# Designing a minibinder against a DUF4062 domain-containing protein

Target sequence: MRHIRIFISSVQKELAEERRVIRDYVRRDALLHQFFDVFLFEDLPASDRRTDDVYLEEVGRCSIYMGILGNEYGSTDSTGLSPTEREFDHATAYGKTRLIFVKGTEDGGRDPKMMALIHKAGGQLIR

Starting minibinder: MSKDELREFGRALRRYLKSYLIRALEEWRRRVEKYRDEDDEDEEEDRELVKRVLEAIKREDRR

Predicted starting complex, target first:
């Protein structure tokens, strides 16, 4: 039986703990581990493949896009978009189920571009 | 992140993923029943597996 793939989209450095907690929770749960597989970029063997194509391919393969939106927007490319926003747009364009968690924070600590992305995504607030 | 926040986050995630799984398996069953081929041994094994999984998930919800 094929696993249901969950792609985790977040600013990797800022949210490293949250990314690991989600992966471990799914892997440790007696029910979830049998049916769900969590993709984290940092789990790839020999993290030598660091291209946008790898990220977008994995978003395309997922059934569930999970966004974790914190304070940082991330580094922008020549199009002005961060990896997190490009992944969100790709998941949206391909009709993926989108599950968005917004990490609670004080307003003064969140990048205005991330506030705009959160508004675009319509996510849940996590405190 | 506090222990209580992590616990609440984990419960919300599990609730969502379990509901997603139930819906996905029930949709699969509806499609397979419409085009059932009793000679397809792999499909019949999958039907039985999915039946057992749905029963197990529902037992968990009754606790």
């Amino acid at each position: 039986m094929r696993h249901i793939r969950i792609f985790i989209s977040s600013v990797q450095k800022e949210l490293a703990e949250e990314r690991r907690v989600i992966r471990d929770y799914v892997r440790r749960d007696a029910l979830l581990h049998q049916f769900f597989d969590v993709f984290l970029f940092e789990d790839l063997p020999a993290s030598d493949r660091r291209t946008d194509d790898v990220y977008l391919e994995e978003v395309g393969r997922c059934s569930i896009y999970m966004g974790i939106l914190g304070n940082e927007y991330g580094s922008t490319d020549s199009t002005g978009l961060s990896p997190t926003e490009r992944e969100f747009d790709h998941a949206t364009a391909y009709g993926k189920t989108r599950l968005i968690f917004v990490k609670g924070t004080e307003d003064g600590g969140r990048d205005p571009k991330m506030m705009a992305l959160i508004h675009k995504a319509g996510g849940q607030l996590i405190r | 992140m506090s222990k209580d926040e992590l616990r609440e986050f984990g419960r919300a995630l599990r609730r969502y993923l379990k509901s997603y799984l139930i819906r996905a398996l029930e949709e699969w069953r509806r499609r397979v029943e419409k085009y059932r081929d009793e000679d397809d041994e792999d499909e019949e094994e999958d039907r039985e597996l999915v039946k057992r999984v749905l029963e197990a998930i529902k037992r968990e919800d009754r606790r």

All structures and changes in binding were computed, not measured.

## Trial 1: L17V/Y20E

L17V/Y20E was likely a major setback. In the parent, binder Leu17 packed against the target's Ile6, Leu32 and Phe36, while binder Tyr20 lay against its Ile4, Phe36, Ile64 and Thr97. The variant could not be placed reliably. Shortening one side chain and charging the other probably suited this greasy surface poorly.

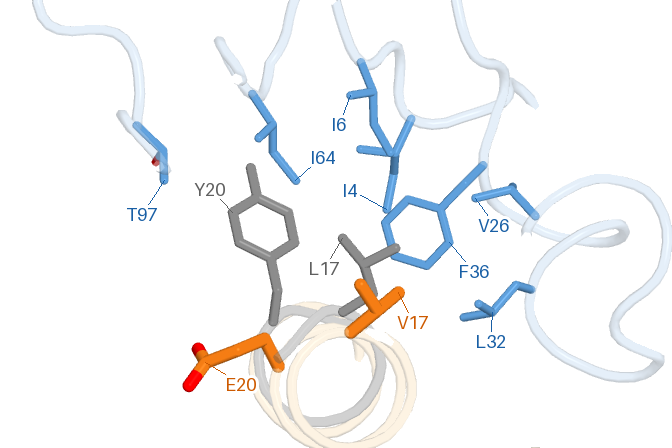
L17V/Y20E laid onto the parent's pose near target Ile4, Ile6 and Phe36, with old side chains gray, new ones orange and target residues blue. Each close-up shows one of several predicted models, with close polar atoms joined by dashes; the discussion ignores those that don't recur across predictions.

## Trial 2: L13F/L49V

The predicted effect of L13F/L49V was unfavorable, and the binding position became uncertain. Binder Leu13 had only grazed the target's Ile22, Tyr25, Val26, Met66 and Leu99, but a rigid ring may have been too bulky there. Binder Leu49, on the second helix, had no lasting target contact, though shortening it could have affected the fold.

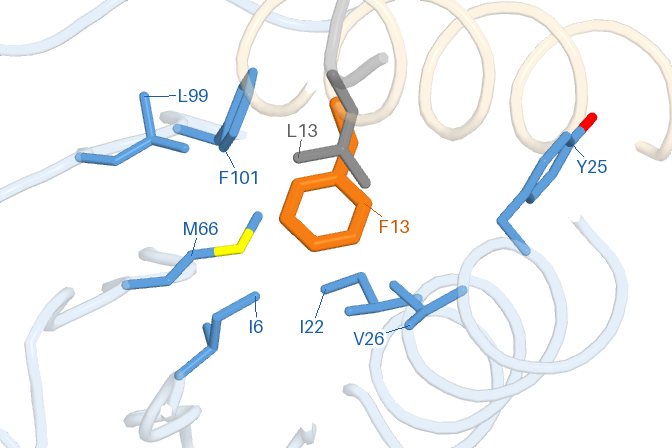
L13F among target Ile22, Val26, Met66 and Leu99.

## Trial 3: L17R/E60G

Following L17R/E60G, the binder was expected to bind far less tightly, and no dependable complex emerged. Arginine plausibly brought a charge into the nonpolar target patch that binder Leu17 had covered. Binder Glu60 made no regular contact, but glycine could have loosened the second helix.

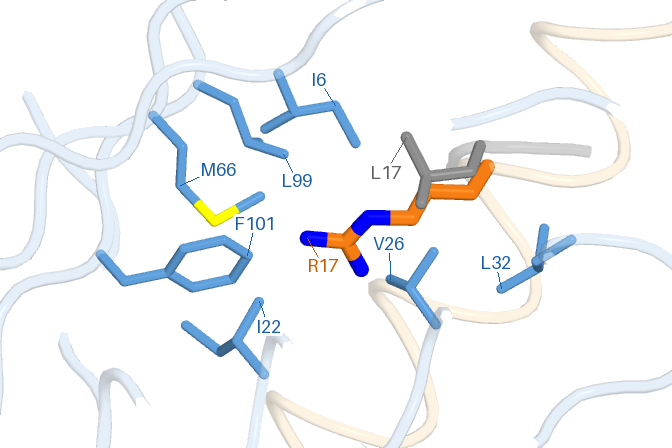
L17R laid onto the parent's pose near target Ile6, Val26 and Leu32.

## Trial 4: Y16H/L21H

Y16H/L21H tended to worsen modelled binding, and the binder shifted. Its residue 16 moved from the target's Leu99 to Ile4 and Ile64, while its His21 kept none of leucine's contacts with target Leu31, Phe35 and Phe36.

Binder Met1 picked up target Glu18, Val21 and Ile22, but contacts with target Ile126 and Arg127 disappeared, as did a hydrogen bond to target Tyr25. The more polar histidines seemed poor replacements on this hydrophobic face.

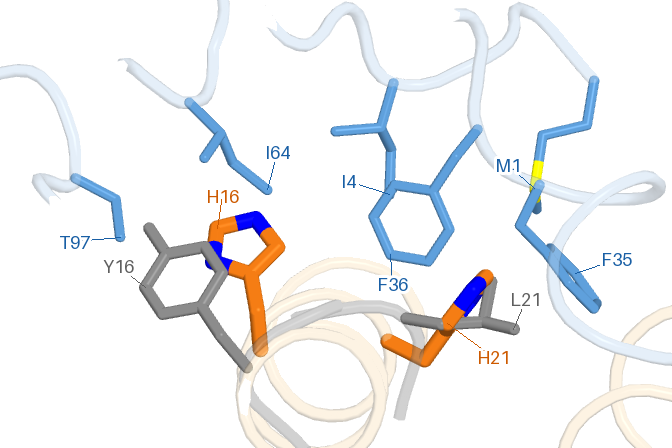
Y16H/L21H near target Ile4, Phe35 and Ile64, with the old binder laid onto the new pose.

## Trial 5: F9V/L13N

F9V/L13N was likely a step backward, leaving the binder without a clear placement. Its Phe9 had rested on the target's Ile22, Phe101 and Ile126. Valine offered less reach, and asparagine put an amide in the largely nonpolar surroundings of binder position 13. Either could have contributed.

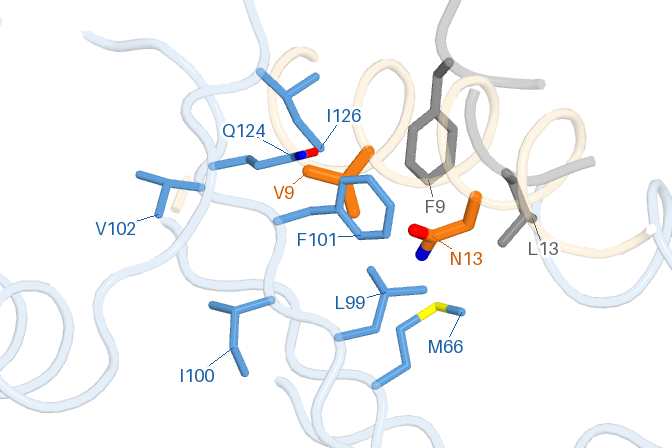
F9V/L13N laid onto the parent's pose near target Met66, Phe101 and Ile126.

## Trial 6: R11W/L21A

For R11W/L21A, the computed effect was strongly unfavorable, with no trustworthy binding arrangement. Binder Arg11 had merely brushed target Tyr25, whereas binder Leu21 had engaged target Leu31, Phe35 and Phe36. Losing that packing to alanine seemed the likelier cause, though the tryptophan was never tested alone.

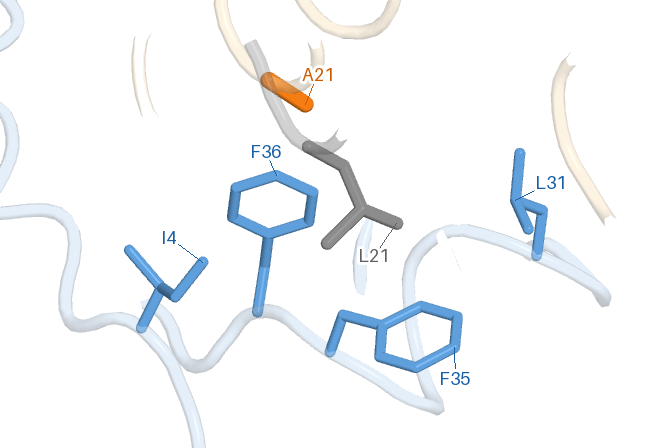
L21A beside target Leu31, Phe35 and Phe36.

## Trial 7: R14W/K18I

With R14W/K18I, the binder was predicted to hold the target less tightly. Binder Arg14 had packed on target Tyr25 and formed a salt bridge with target Asp29. Tryptophan instead hydrogen-bonded to Asp29 and touched target Leu32. Binder Ile18 kept lysine's contact with target Leu31 and also reached Leu32. The added hydrophobic contact apparently did not repay the lost charge pair and tyrosine packing.

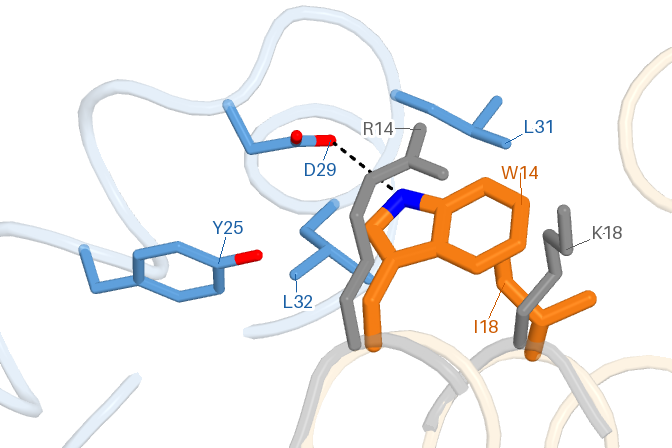
R14W/K18I beside target Tyr25, Asp29, Leu31 and Leu32.

## Trial 8: L13N/L21P

L13N/L21P sharply worsened modelled binding, and the complex was poorly defined. Proline removed the binder's Leu21 side chain from the target's Phe35 and Phe36 and probably disturbed the first helix, since it cannot donate a backbone hydrogen bond. Binder Asn13 again added polarity in an oily spot.

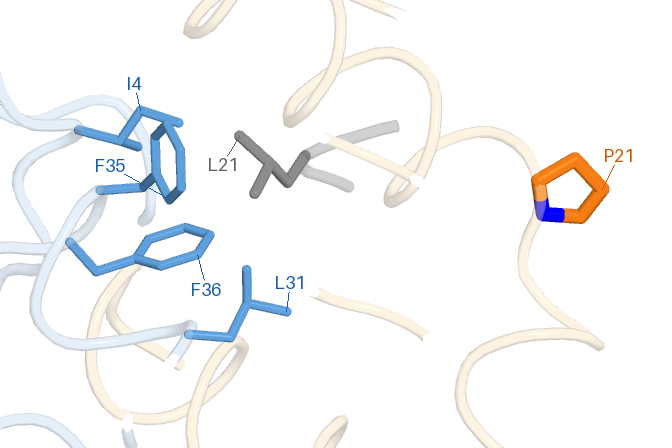
L21P laid onto the parent's pose near target Leu31, Phe35 and Phe36.

## Trial 9: M1I/L13W

M1I/L13W was likely a loss, with no convincing docked structure. Binder Met1, at the chain's tip, had only skimmed target Ile126. Tryptophan at binder position 13, like phenylalanine before it, may have been too large for the space beside target Met66 and Leu99.

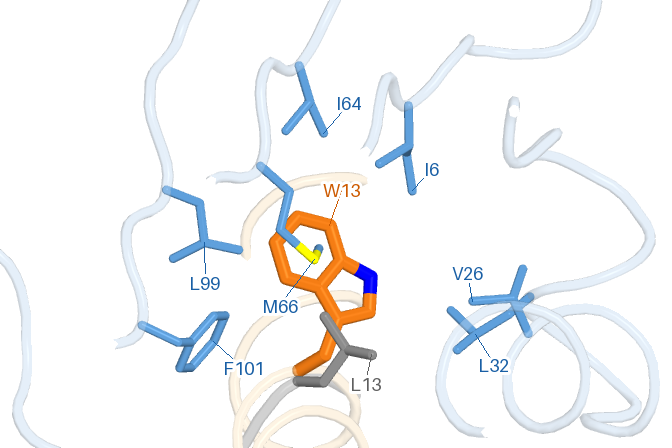
L13W laid onto the parent's pose near target Val26, Met66 and Leu99.

## Trial 10: G10P/L13V

The expected effect of G10P/L13V was unfavorable, and the binder's position was unresolved. Its Gly10 had made a backbone hydrogen bond to target Tyr25, and proline could have distorted the helix there. Valine shortened binder residue 13 while keeping it nonpolar, but its own effect could not be separated out.

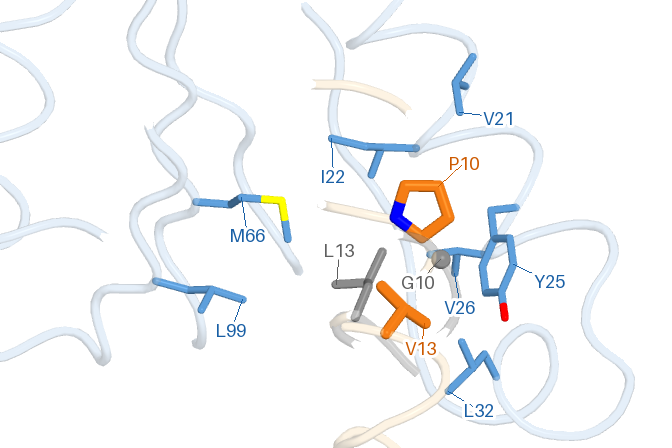
G10P/L13V laid onto the parent's pose near target Ile22, Tyr25 and Met66.

## Trial 11: L6I/F9V

After L6I/F9V, the binder was predicted to bind about as tightly as the parent, which was retained. Binder Ile6 preserved the contact with target Val21. Binder Val9 lost target Phe101 and Ile126 and scarcely reached Ile22, and binder Glu5 left target Arg127.

Binder Met1, however, gained packing on target Glu17 and Glu18 and a backbone hydrogen bond to Glu17, perhaps compensating. The ring at position 9 was therefore dispensable in this setting.

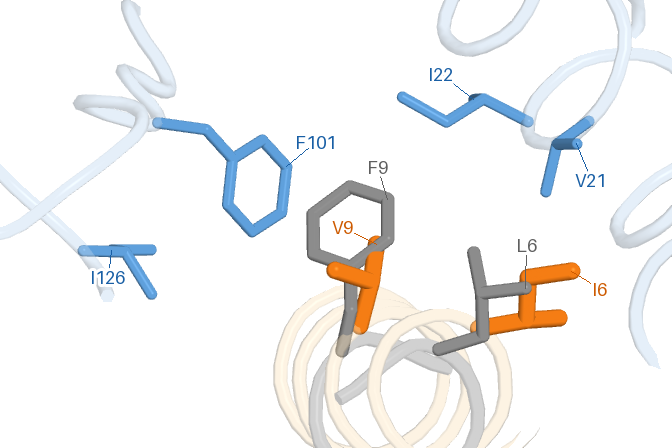
L6I/F9V beside target Val21, Ile22, Phe101 and Ile126.

## Trial 12: L17P/Y20Q

L17P/Y20Q made computed binding much worse, and no credible placement remained. The binder's Leu17 and Tyr20 had both packed on target Phe36 and the nonpolar residues around it. A mid-helix proline and a polar glutamine presumably gave up much of that packing.

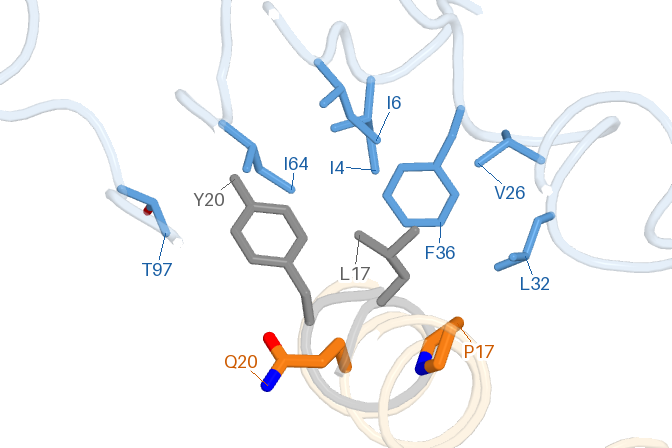
L17P/Y20Q laid onto the parent's pose near target Ile4, Ile6 and Phe36.

## Trial 13: L6F/E60A

L6F/E60A was likely a setback. Binder Phe6 touched target Val21 just as leucine had, binder residue 60 still had no steady partner, and binder Arg14 gained target Leu31. These contacts did not explain the decline.

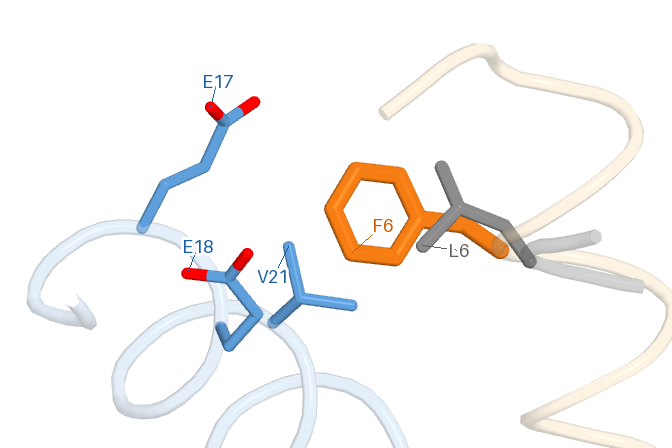
L6F beside target Glu17, Glu18 and Val21.

## Trial 14: R11M/K18R

For R11M/K18R, the predicted effect was unfavorable, and the docking became unreliable. Methionine removed a charge from binder position 11, at the fringe of target Tyr25. Arginine kept the charge of binder Lys18, which had leaned on target Leu31. Such modest contacts offered no clear explanation.

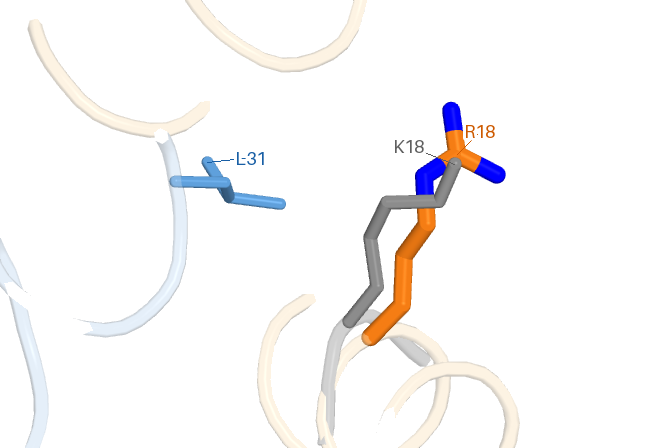
K18R beside target Leu31.

## Trial 15: L13V/V53T

Following L13V/V53T, the binder was expected to bind more tightly, and this variant became the parent. Where leucine had made glancing contacts, binder Val13 packed on target Ile22 and Phe101. Binder Thr53 kept valine's contact with target Phe35.

Binder Phe9 gained target Glu18 and Ile68, and binder Met1 also reached Glu18, although the hydrogen bond from binder Gly10 to target Tyr25 was lost. The smaller residue 13 may have let the helix seat better, which would point to proline as the trouble in trial 10. Neither substitution was tested alone, however.

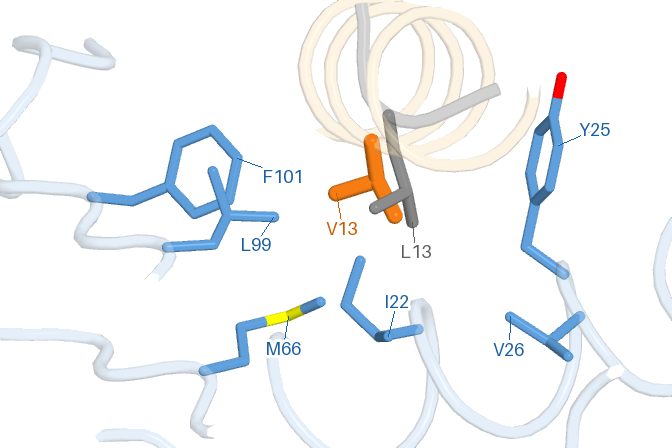
L13V among target Ile22, Met66 and Phe101.

## Trial 16: F9Y/R14W

F9Y/R14W greatly weakened modelled binding against the new parent, leaving no well-defined complex. Binder Phe9 had been nestled among target Glu18, Ile22, Ile68, Phe101 and Ile126, where an added hydroxyl may have been hard to accommodate. Tryptophan at binder position 14 again ruled out the salt bridge to target Asp29.

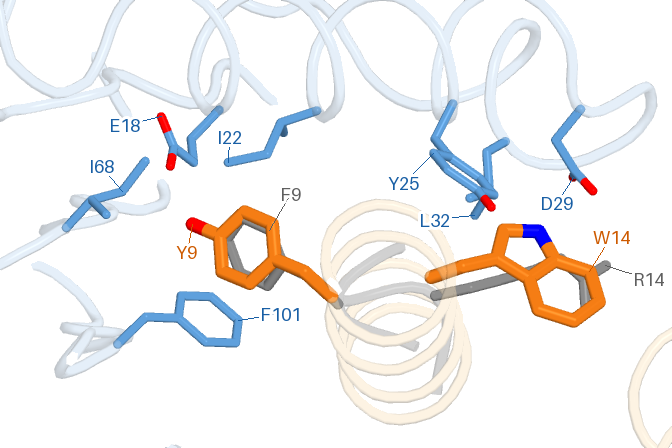
F9Y/R14W near target Ile22, Asp29, Ile68 and Phe101.

## Trial 17: E5N/G10Q

E5N/G10Q was likely an improvement, and both substitutions were kept. Binder Asn5 retained glutamate's packing on target Arg127 and added a hydrogen bond to its backbone. Binder Gln10 packed on target Val21 and Tyr25, where glycine had hardly made contact, and may also have steadied the helix. Elsewhere, binder Val13 reached target Met66, and the backbone of binder Met1 hydrogen-bonded to target Glu17.

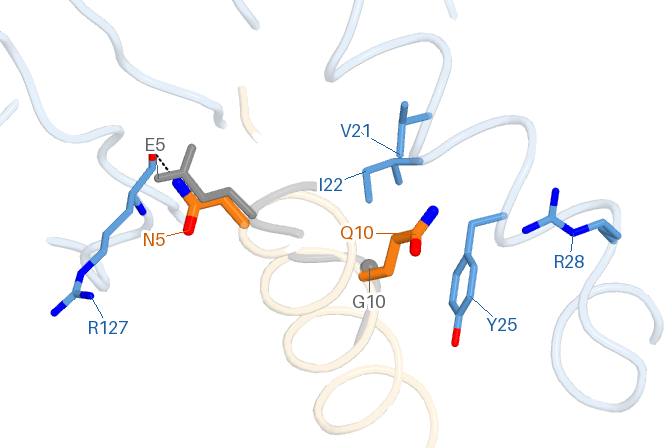
E5N/G10Q beside target Val21, Tyr25 and Arg127.

## What the target wants from a binder

The best design combined E5N/G10Q/L13V/V53T. It had a confidently modelled interface and was predicted to bind far better than the starting design.

Final sequence: MSKDNLREFQRAVRRYLKSYLIRALEEWRRRVEKYRDEDDEDEEEDRELVKRTLEAIKREDRR

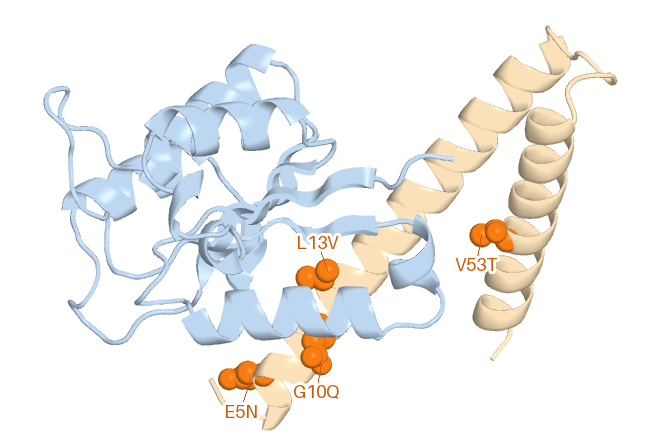
The final complex, with the target pale blue, the binder pale orange and side chains that differ from the start as orange spheres.

The predictions favored an unbroken first helix with a hydrophobic face. Binder Leu17, Tyr20 and Leu21 covered the patch around target Phe36, with binder Tyr16 on target Leu99 and binder Leu6 on target Val21. Small, nonpolar Val13 and aromatic Phe9 met target Ile22 and Phe101, although valine at binder position 9 was tolerated alongside L6I. The binder's second helix added Thr53 on target Phe35 and Ile57 on target Leu31.

Around that core, the models favored polar side chains with specific partners: binder Arg14 with target Asp29, binder Asn5 with the backbone of target Arg127, and binder Gln10 along target Val21 and Tyr25.

Because substitutions came in pairs, individual effects remained inferences. Still, the predictions argued against prolines in the binder's first helix, shrinking or adding polarity to positions 17, 20 and 21, placing rings or asparagine at 13, and trading Arg14 for tryptophan.